Nanobody design against a RinA family phage transcriptional regulator

Target sequence: MTIKEIEEQLKRVKKGNDLIQRLQLKYQSLESGLLAGTNQYQTRVTTSKNNNAENKLLETLELRDKIAKQIQAITSERIEVMEMIDQLDEIEEWLVLTMLYVNNLPLAQIYREMKISKVNVYRIRKQALDHLAGMVNAD

Starting nanobody (VHH) sequence: QLQLVESGGGLVQAGGSLRLSCTASGSAYLMGWFRQGPGKEREFVAVINWSGTKTYYVDSVKGRFTISRDNAKNTLYLQMNSLKSEDTAVYYCAAIDFVGSGYFYWGKGTRVTVSS

This is the structural model for those sequences.
Amino acid sequence: MTIKEIEEQLKRVKKGNDLIQRLQLKYQSLESGLLAGTNQYQTRVTTSKNNNAENKLLETLELRDKIAKQIQAITSERIEVMEMIDQLDEIEEWLVLTMLYVNNLPLAQIYREMKISKVNVYRIRKQALDHLAGMVNAD
Amino acid sequence: QLQLVESGGGLVQAGGSLRLSCTASGSAYLMGWFRQGPGKEREFVAVINWSGTKTYYVDSVKGRFTISRDNAKNTLYLQMNSLKSEDTAVYYCAAIDFVGSGYFYWGKGTRVTVSS
């Protein structure tokens, strides 16, 4: 992988931290609707048009399953990034990438908590990317 | 939802030692210790990765504190040696999960008091 490809993967994982929460809420909303719809479907089975209700139930199940696959894909890429970052030998490089991308801490908190200047955070990040690109190419 | 419970705090004289423990309700990816001294903001102390092969410490505790974890017990440790009055604080266990919430889970803390 190139440095650019590694950066894009890290950015996707960072963005995925926010997206996964929205997807989990949507998944739960669809689950609640399925429970409500199942109860309504059961009470109306003898008197209603089952084709329209059944089609809407199937569409809801399909959307739920699509969202579950999206959550799984985000989670899988997050684990790949965690394993890649864990290969770094330099402790500060590992910590900076973990805090920036996996933990998704705001930059100001990283500066304060680690007592590392903004310039040093960007420098360490760049060194980490160079080292990761070197490891992938050596394989 | 990870739940974290700390233990092992207490009163100790300067130069003494304590061992803190933190038990998690499930597996955590990153685990660490933070502390909040009287009238101060919470500050980072130490962090350890899943495998226990990478650790990082704030400069003020390097060489005195050792972080470790036992994944079979879902337990995090902090061995604190050569304690100073500056180490007096409430110590908090912190963790992130594998799911990628982007958020630290926090314990309620355990108090460490270092007397002169």

The site on the RinA regulator is mostly helical. At the start, binder Tyr29 rests against target Met82 and Val102 and hydrogen-bonds to Asp86. Binder Leu30, Asn49 and Lys54 gather around target Trp94, while binder Tyr56 covers target Ile91, Leu95 and Met114. Binder Phe44 meets target Glu113, and binder Ile96 and Phe104, in the CDR3 loop, meet target Asn103.

Both chains are numbered sequentially, with no antibody numbering scheme. All structures and binding effects here are computed predictions, not laboratory measurements. Each mutant is built from and compared with the working design, meaning the best one so far.

1. Introduced together, leucine 30 to alanine and valine 99 to glycine are predicted to be neutral for binding. Ala30 still reaches target Trp94, while Gly99 gives up the valine's faint contacts with target Ile20, Gln24, Thr75 and Arg78. The binder shifts, and its Asn49 replaces Tyr29 as hydrogen-bond partner to target Asp86, which may offset the losses. Neither change is kept.

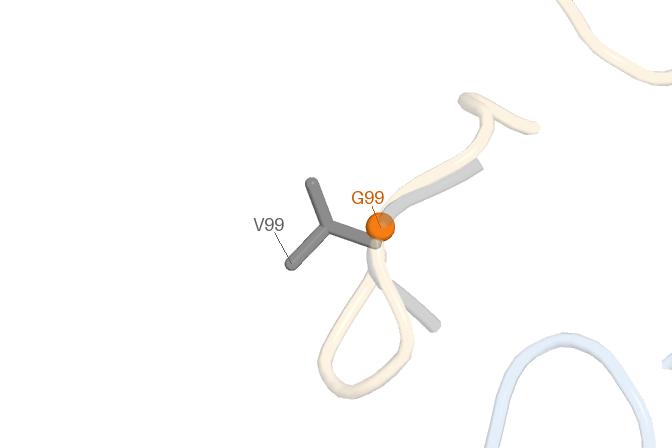
Valine 99 to glycine, with the old binder laid onto the new pose, the old side chain gray and the new orange; target residues, blue in close-ups, are too distant to be drawn here. Here and below, any dashes link polar atoms that lie close in one sampled model; the text counts only contacts that most of the models share.

2. Changing phenylalanine 104 to tryptophan is expected to make the nanobody a stronger binder. The larger ring only grazes target Asn103 and Leu105, against which the phenylalanine sits firmly, so local packing does not explain the gain. The benefit may arise at target Asp86, which gains packing from binder Tyr29 and a hydrogen bond from binder Asn49. This mutant becomes the working design.

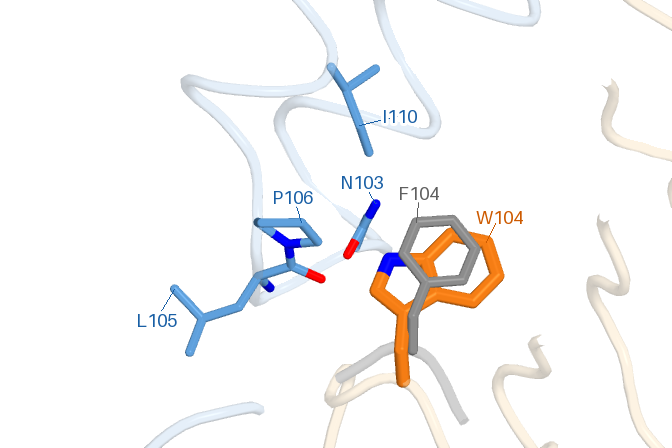
Phenylalanine 104 to tryptophan, with target Asn103, Leu105, Pro106 and Ile110.

3. Summary for leucine 30 to asparagine: a predicted setback. Leucine lies against target Trp94, whereas asparagine only brushes Trp94 and Thr98. Binder Trp104 settles onto target Leu105, but binder Tyr29 stops packing against target Asp86. Since alanine is tolerated in mutant 1, the likely problem is a polar amide beside an aromatic surface, more than lost bulk. Leu30 stays.

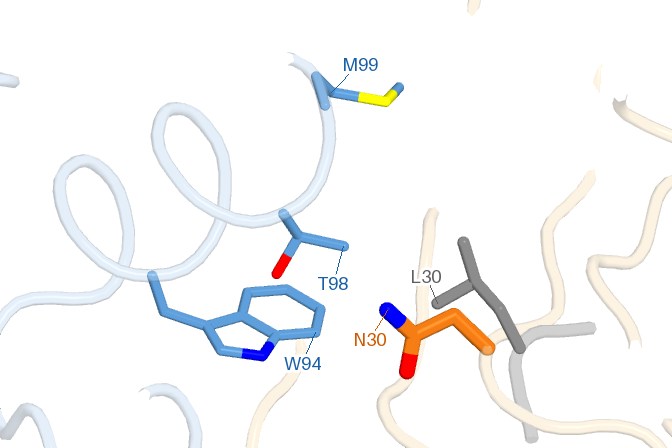
Leucine 30 to asparagine, with target Trp94, Thr98 and Met99.

4. Made in the working design, phenylalanine 98 to glutamate and tyrosine 103 to valine are a computed setback for binding. Glu98 puts a charge near hydrophobic target Ile79 and Met82 and lacks the ring's light touch on Arg78. Val103 loses the tyrosine's packing against target Asn104 and finds no lasting partner. Either change could be responsible, and both are dropped.

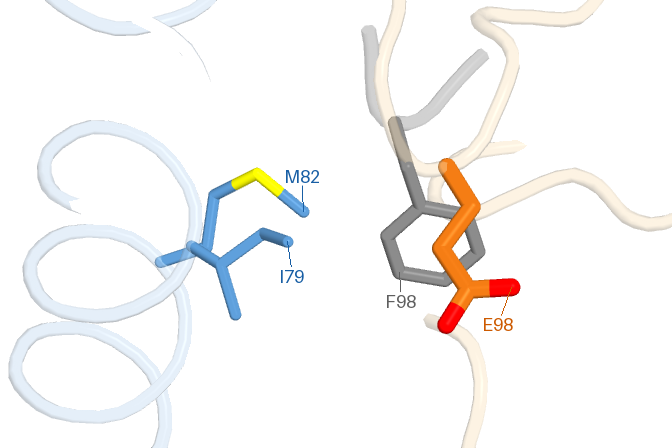
Phenylalanine 98 to glutamate, with target Ile79 and Met82.

5. Changing phenylalanine 98 to glutamine and tryptophan 104 to phenylalanine is predicted to leave a far weaker binder. Gln98 makes a backbone hydrogen bond to target Arg78, and Phe104 leans on target Leu105. The binder moves: its Lys54 leaves target Ile91 and Trp94 for a salt bridge with Asp89, and its Tyr29 loses packing against target Asp86. The new polar contacts apparently cannot pay for the lost packing. The working design stands.

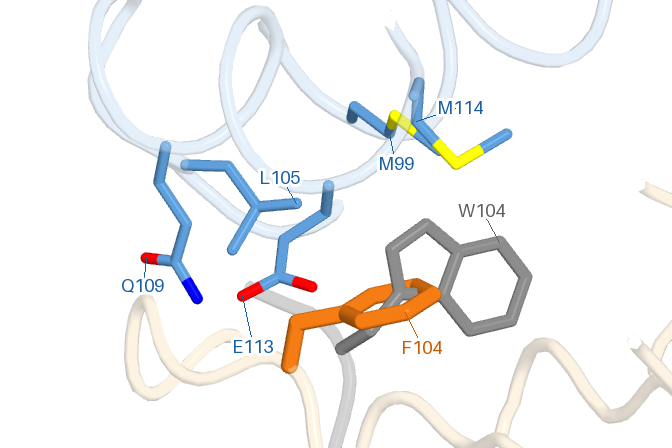
Tryptophan 104 to phenylalanine, with the old binder laid onto the new pose, beside target Met99, Leu105, Gln109, Glu113 and Met114.

6. Summary for aspartate 97 to glutamate with tryptophan 104 to phenylalanine: a modelled setback. Where Asp97 skims target Arg78 and Met82, Glu97 forms a backbone hydrogen bond to Arg78. Phe104 sits against target Met99 and Leu105, but binder Tyr29 again loses its packing against target Asp86. Given mutant 2, removing the tryptophan is the likelier cause. Neither change is kept.

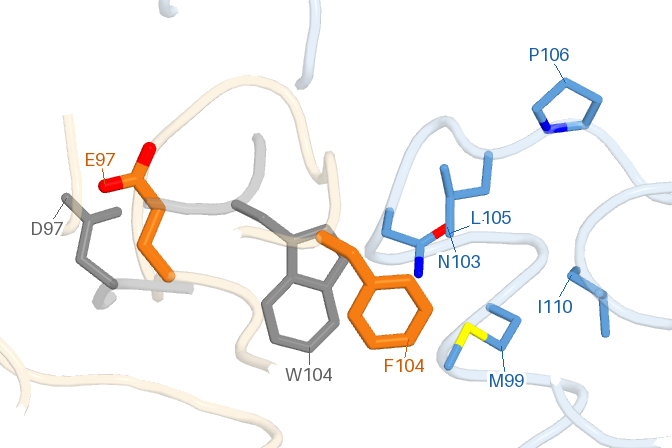
Tryptophan 104 to phenylalanine and aspartate 97 to glutamate, with target Met99, Asn103, Leu105, Pro106 and Ile110.

7. Introduced alone, tyrosine 56 to phenylalanine is a predicted setback for binding. Without its hydroxyl, the ring trades target Leu95 for Met114, and binder Tyr29 no longer presses on target Asp86. The hydroxyl may help orient the ring, although no hydrogen bond is seen for it. Tyr56 stays.

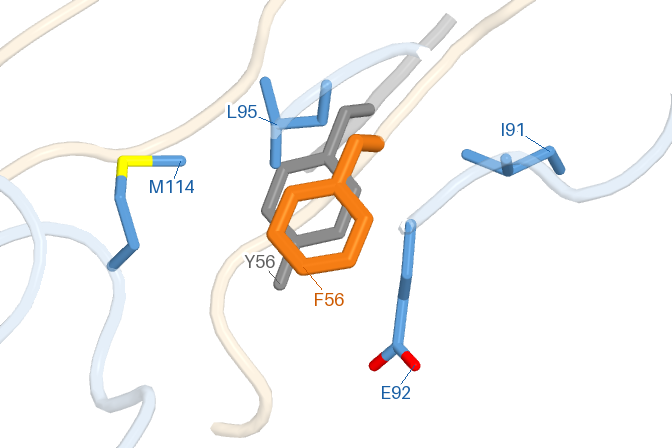
Tyrosine 56 to phenylalanine, with target Ile91, Glu92, Leu95 and Met114.

8. Changing tyrosine 56 to threonine is expected to weaken binding. The short, branched side chain contacts target Ile91 instead of Leu95, and the packing of binder Tyr29 against target Asp86 is lost here too. Threonine probably lacks the reach to cover this hydrophobic patch, and it is not carried forward.

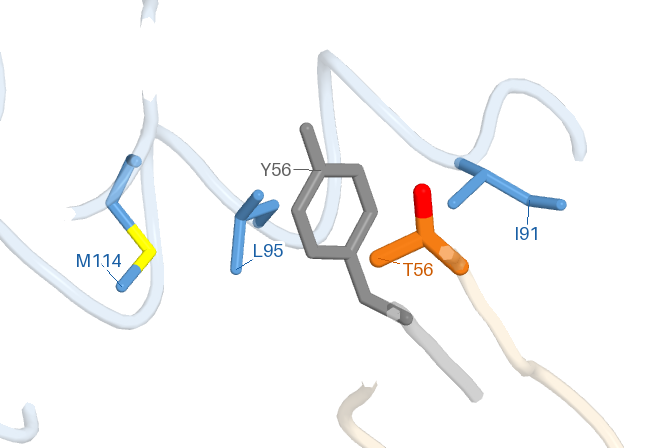
Tyrosine 56 to threonine, with target Ile91, Leu95 and Met114.

9. Summary for threonine 55 to isoleucine with serine 101 to asparagine: a predicted improvement. Binder position 55 only grazes target Ile91, before and after. Ser101 loosely touches target Asn17, Ile20, Arg78 and Asn104, whereas the longer Asn101 hydrogen-bonds to target Gln21. Binder Arg42 and Glu43 also gain salt bridges to target Glu113 and Lys115, respectively. The new polar contacts plausibly help, though neither change is tested alone. Both enter the working design.

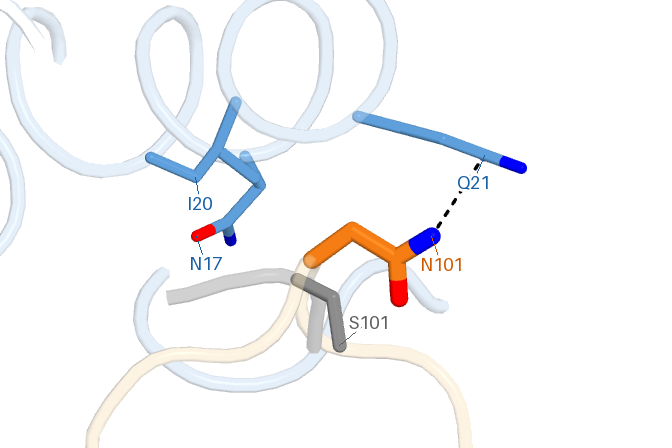
Serine 101 to asparagine, with target Asn17, Ile20 and Gln21.

10. Introduced into this binder, aspartate 97 to glutamate and tyrosine 103 to arginine are computed to be neutral. Glu97 keeps the aspartate's charge and its backbone hydrogen bond to target Arg78. Arg103 exchanges the tyrosine's hydrogen bond and packing with target Asn104 for a glancing contact with target Asn103, and binder Arg42 loses its salt bridge. Those contacts therefore seem dispensable. The working design is unchanged.

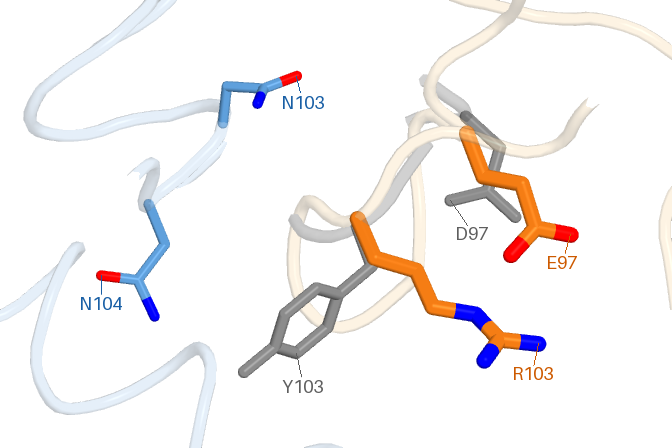
Aspartate 97 to glutamate and tyrosine 103 to arginine, with target Asn103 and Asn104.

11. Changing isoleucine 55 to phenylalanine and tyrosine 56 to leucine is predicted to leave about as good a binder. Phe55 remains at the fringe of target Ile91, while Leu56 contacts target Met114 in place of Ile91 and Leu95. The salt bridges from binder Arg42 and Glu43 disappear, but binder Arg42 and Phe44 pick up target Gln109, perhaps in compensation. Neither change is adopted.

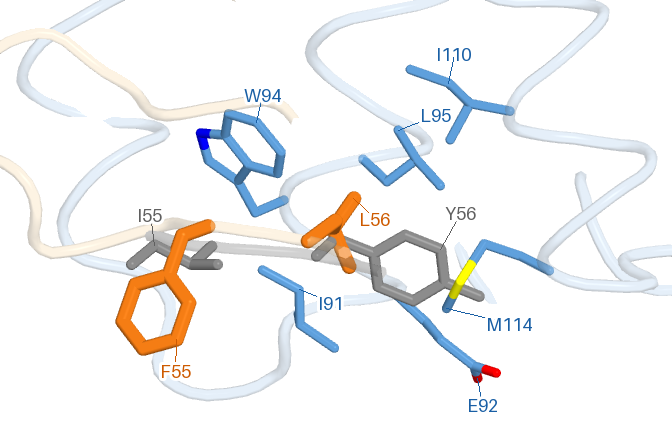
Tyrosine 56 to leucine and isoleucine 55 to phenylalanine, with target residues including Ile91, Trp94, Leu95 and Met114.

12. Summary for tyrosine 56 to leucine with tryptophan 104 to aspartate: a large predicted setback. Leu56 holds target Ile91 but not Leu95. Asp104 loses the tryptophan's contact with target Met99 and sets a carboxylate against target Leu105. Because Leu56 is tolerated in mutant 11, the charge in these nonpolar surroundings is the likelier cause. Both changes are discarded.

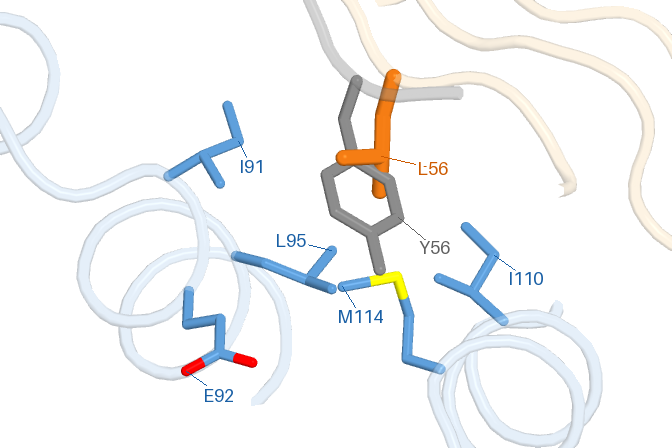
Tyrosine 56 to leucine, with target Ile91, Glu92, Leu95, Ile110 and Met114.

13. Made together, tyrosine 56 to histidine and valine 99 to aspartate are a modelled setback for binding. His56 retains target Leu95 but lets go of Ile91, and Asp99 sits against target Thr75 as the valine does. Binder Arg42 and Glu43 lose their salt bridges. Both new side chains are more polar and may cost more to bury, but their effects cannot be separated. The working design stands.

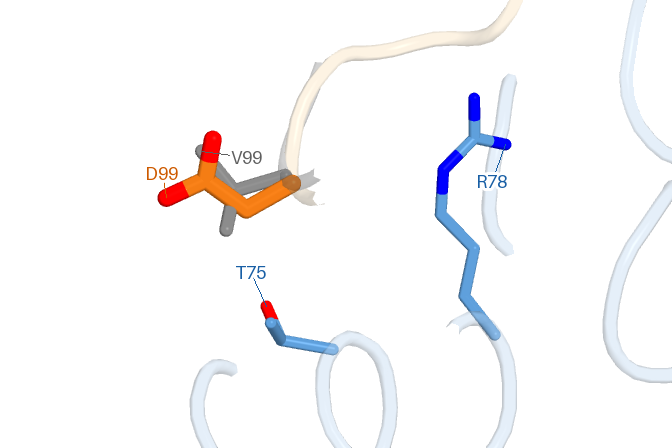
Valine 99 to aspartate, with target Thr75 and Arg78.

14. Changing tyrosine 29 to aspartate and tyrosine 103 to valine is expected to give a much weaker binder. Tyr29 lies against target Met82, Asp86 and Val102 and hydrogen-bonds to Asp86; Asp29 does none of this and may be repelled by that acid. Val103 loses hold of target Asn104, and the binder changes position. Since mutant 10 tolerates losing Tyr103, suspicion falls mainly on position 29. Neither change is kept.

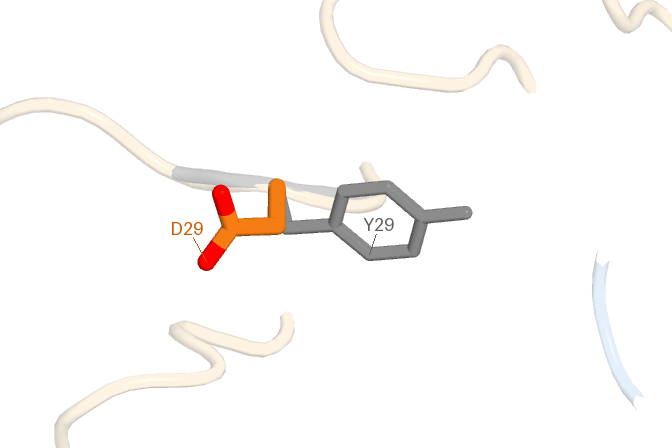
Tyrosine 29 to aspartate, with the old binder laid onto the new pose and no target residue near enough to draw.

15. Summary for isoleucine 96 to valine with tyrosine 103 to proline: a predicted improvement. Val96 preserves the contact with target Asn103, and Pro103 joins it there, giving up the tyrosine's hold on target Asn104. Binder Trp104 gains a backbone hydrogen bond to target Asn103, binder Asn101 hydrogen-bonds to target Gln24, and binder Leu30 reaches target Thr98. Proline may steady the loop in a suitable shape, though the valine could also contribute. Both join the working design.

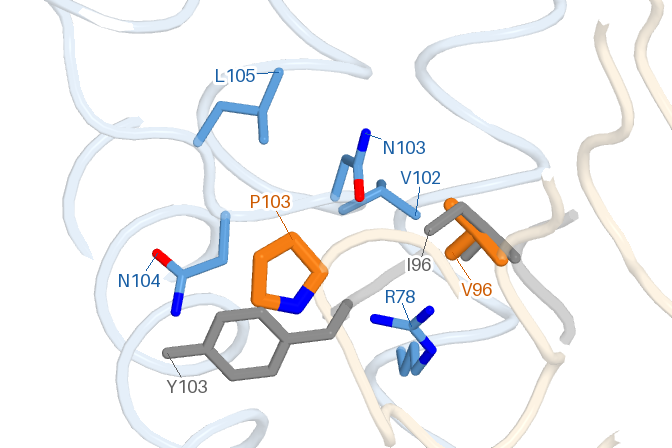
Isoleucine 96 to valine and tyrosine 103 to proline, with target Arg78, Val102, Asn103, Asn104 and Leu105.

16. Introduced into this binder, glycine 100 to glutamine is a computed setback for binding. Glycine lightly touches target Asn17, Ile20 and Arg78, and glutamine does no more than brush Ile20 and Gln24. Meanwhile, the newly gained contacts of binder Leu30, Asn101 and Pro103 disappear. The loop may need glycine's small size or backbone freedom here. Gly100 stays.

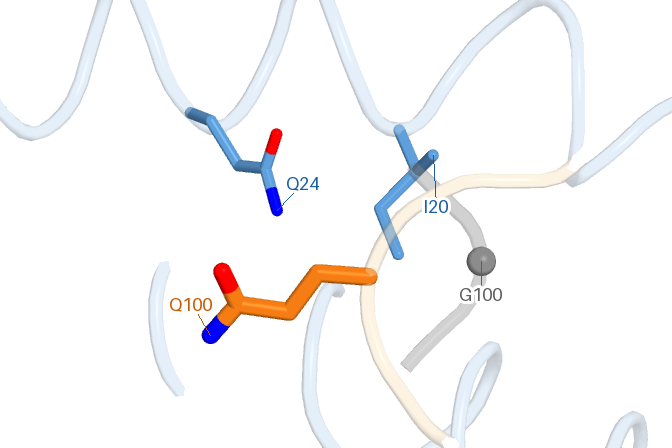
Glycine 100 to glutamine, with the old binder laid onto the new pose, beside target Ile20 and Gln24.

17. Changing phenylalanine 98 to serine and tryptophan 104 to phenylalanine is predicted to weaken binding greatly. Ser98 loses both the packing against target Met82 and the backbone hydrogen bond to Arg78, which bonds to binder Val99 and Gly100 instead. Phe104 rests on target Leu105 rather than Met99 and Asn103. Binder Tyr29 and Leu30 also lose packing, suggesting that the disruption spreads beyond CDR3. Both changes are dropped.

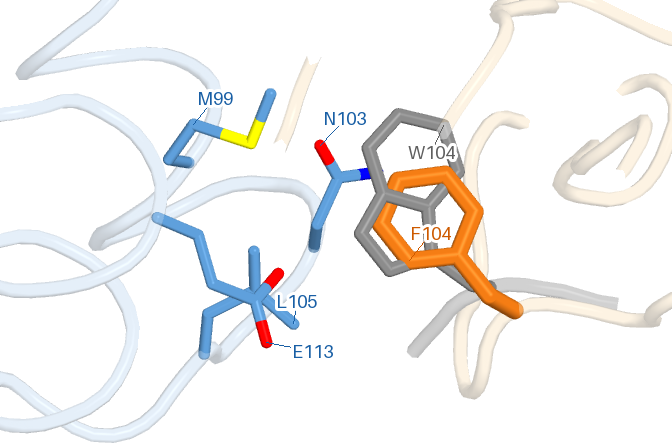
Tryptophan 104 to phenylalanine, with target Met99, Asn103, Leu105 and Glu113.

The best design overall is mutant 15, which differs from the start by Ile55, Val96, Asn101, Pro103 and Trp104. It is predicted to bind far better than the starting nanobody, and its interface is modelled with confidence.

Final sequence: QLQLVESGGGLVQAGGSLRLSCTASGSAYLMGWFRQGPGKEREFVAVINWSGTKIYYVDSVKGRFTISRDNAKNTLYLQMNSLKSEDTAVYYCAAVDFVGNGPWYWGKGTRVTVSS

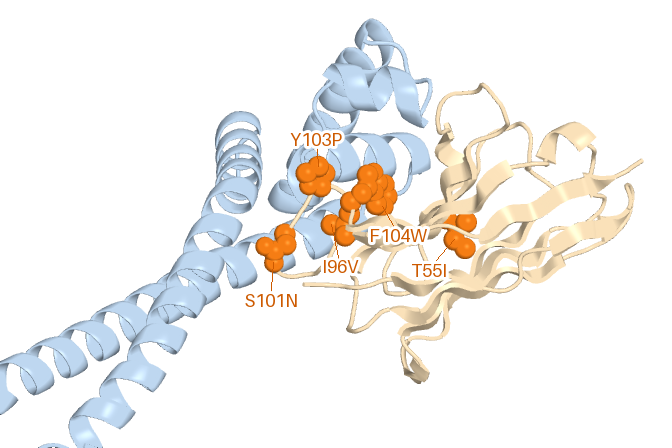
The whole final complex, with the target pale blue, the binder pale orange and the side chains that differ from the start as orange spheres.

The predictions favor a binder that covers the target's nonpolar helical surfaces and hydrogen-bonds to their polar neighbors. Binder Tyr29 does both, at target Met82, Val102 and Asp86, and its packing against Asp86 is often lost in poorer mutants. Binder position 30 prefers a nonpolar side chain beside target Trp94, which binder Val47, Asn49 and Lys54 also contact. At binder position 56, over target Ile91 and Leu95, nothing tried beats tyrosine, and leucine matches it only alongside Phe55.

In CDR3, the predictions favor tryptophan over phenylalanine at 104, where it ends up against target Met99 and Asn103. They also favor Val96 with Pro103 at target Asn103, glycine at 100, and Asn101, tested only with Ile55, near target Gln21 and Gln24. Binder Phe98 at target Met82 appears worth keeping, though it is never changed alone. Binder position 97 accepts either acid in mutant 10, and the salt bridges from binder Arg42 and Glu43 seem optional.

The predictions disfavor a polar amide at binder position 30 and a long side chain at 100. Every mutant with an acid at binder position 29, 98, 99 or 104 also fares worse. Each carries a second change, but together they suggest keeping negative charge off the positions that provide packing.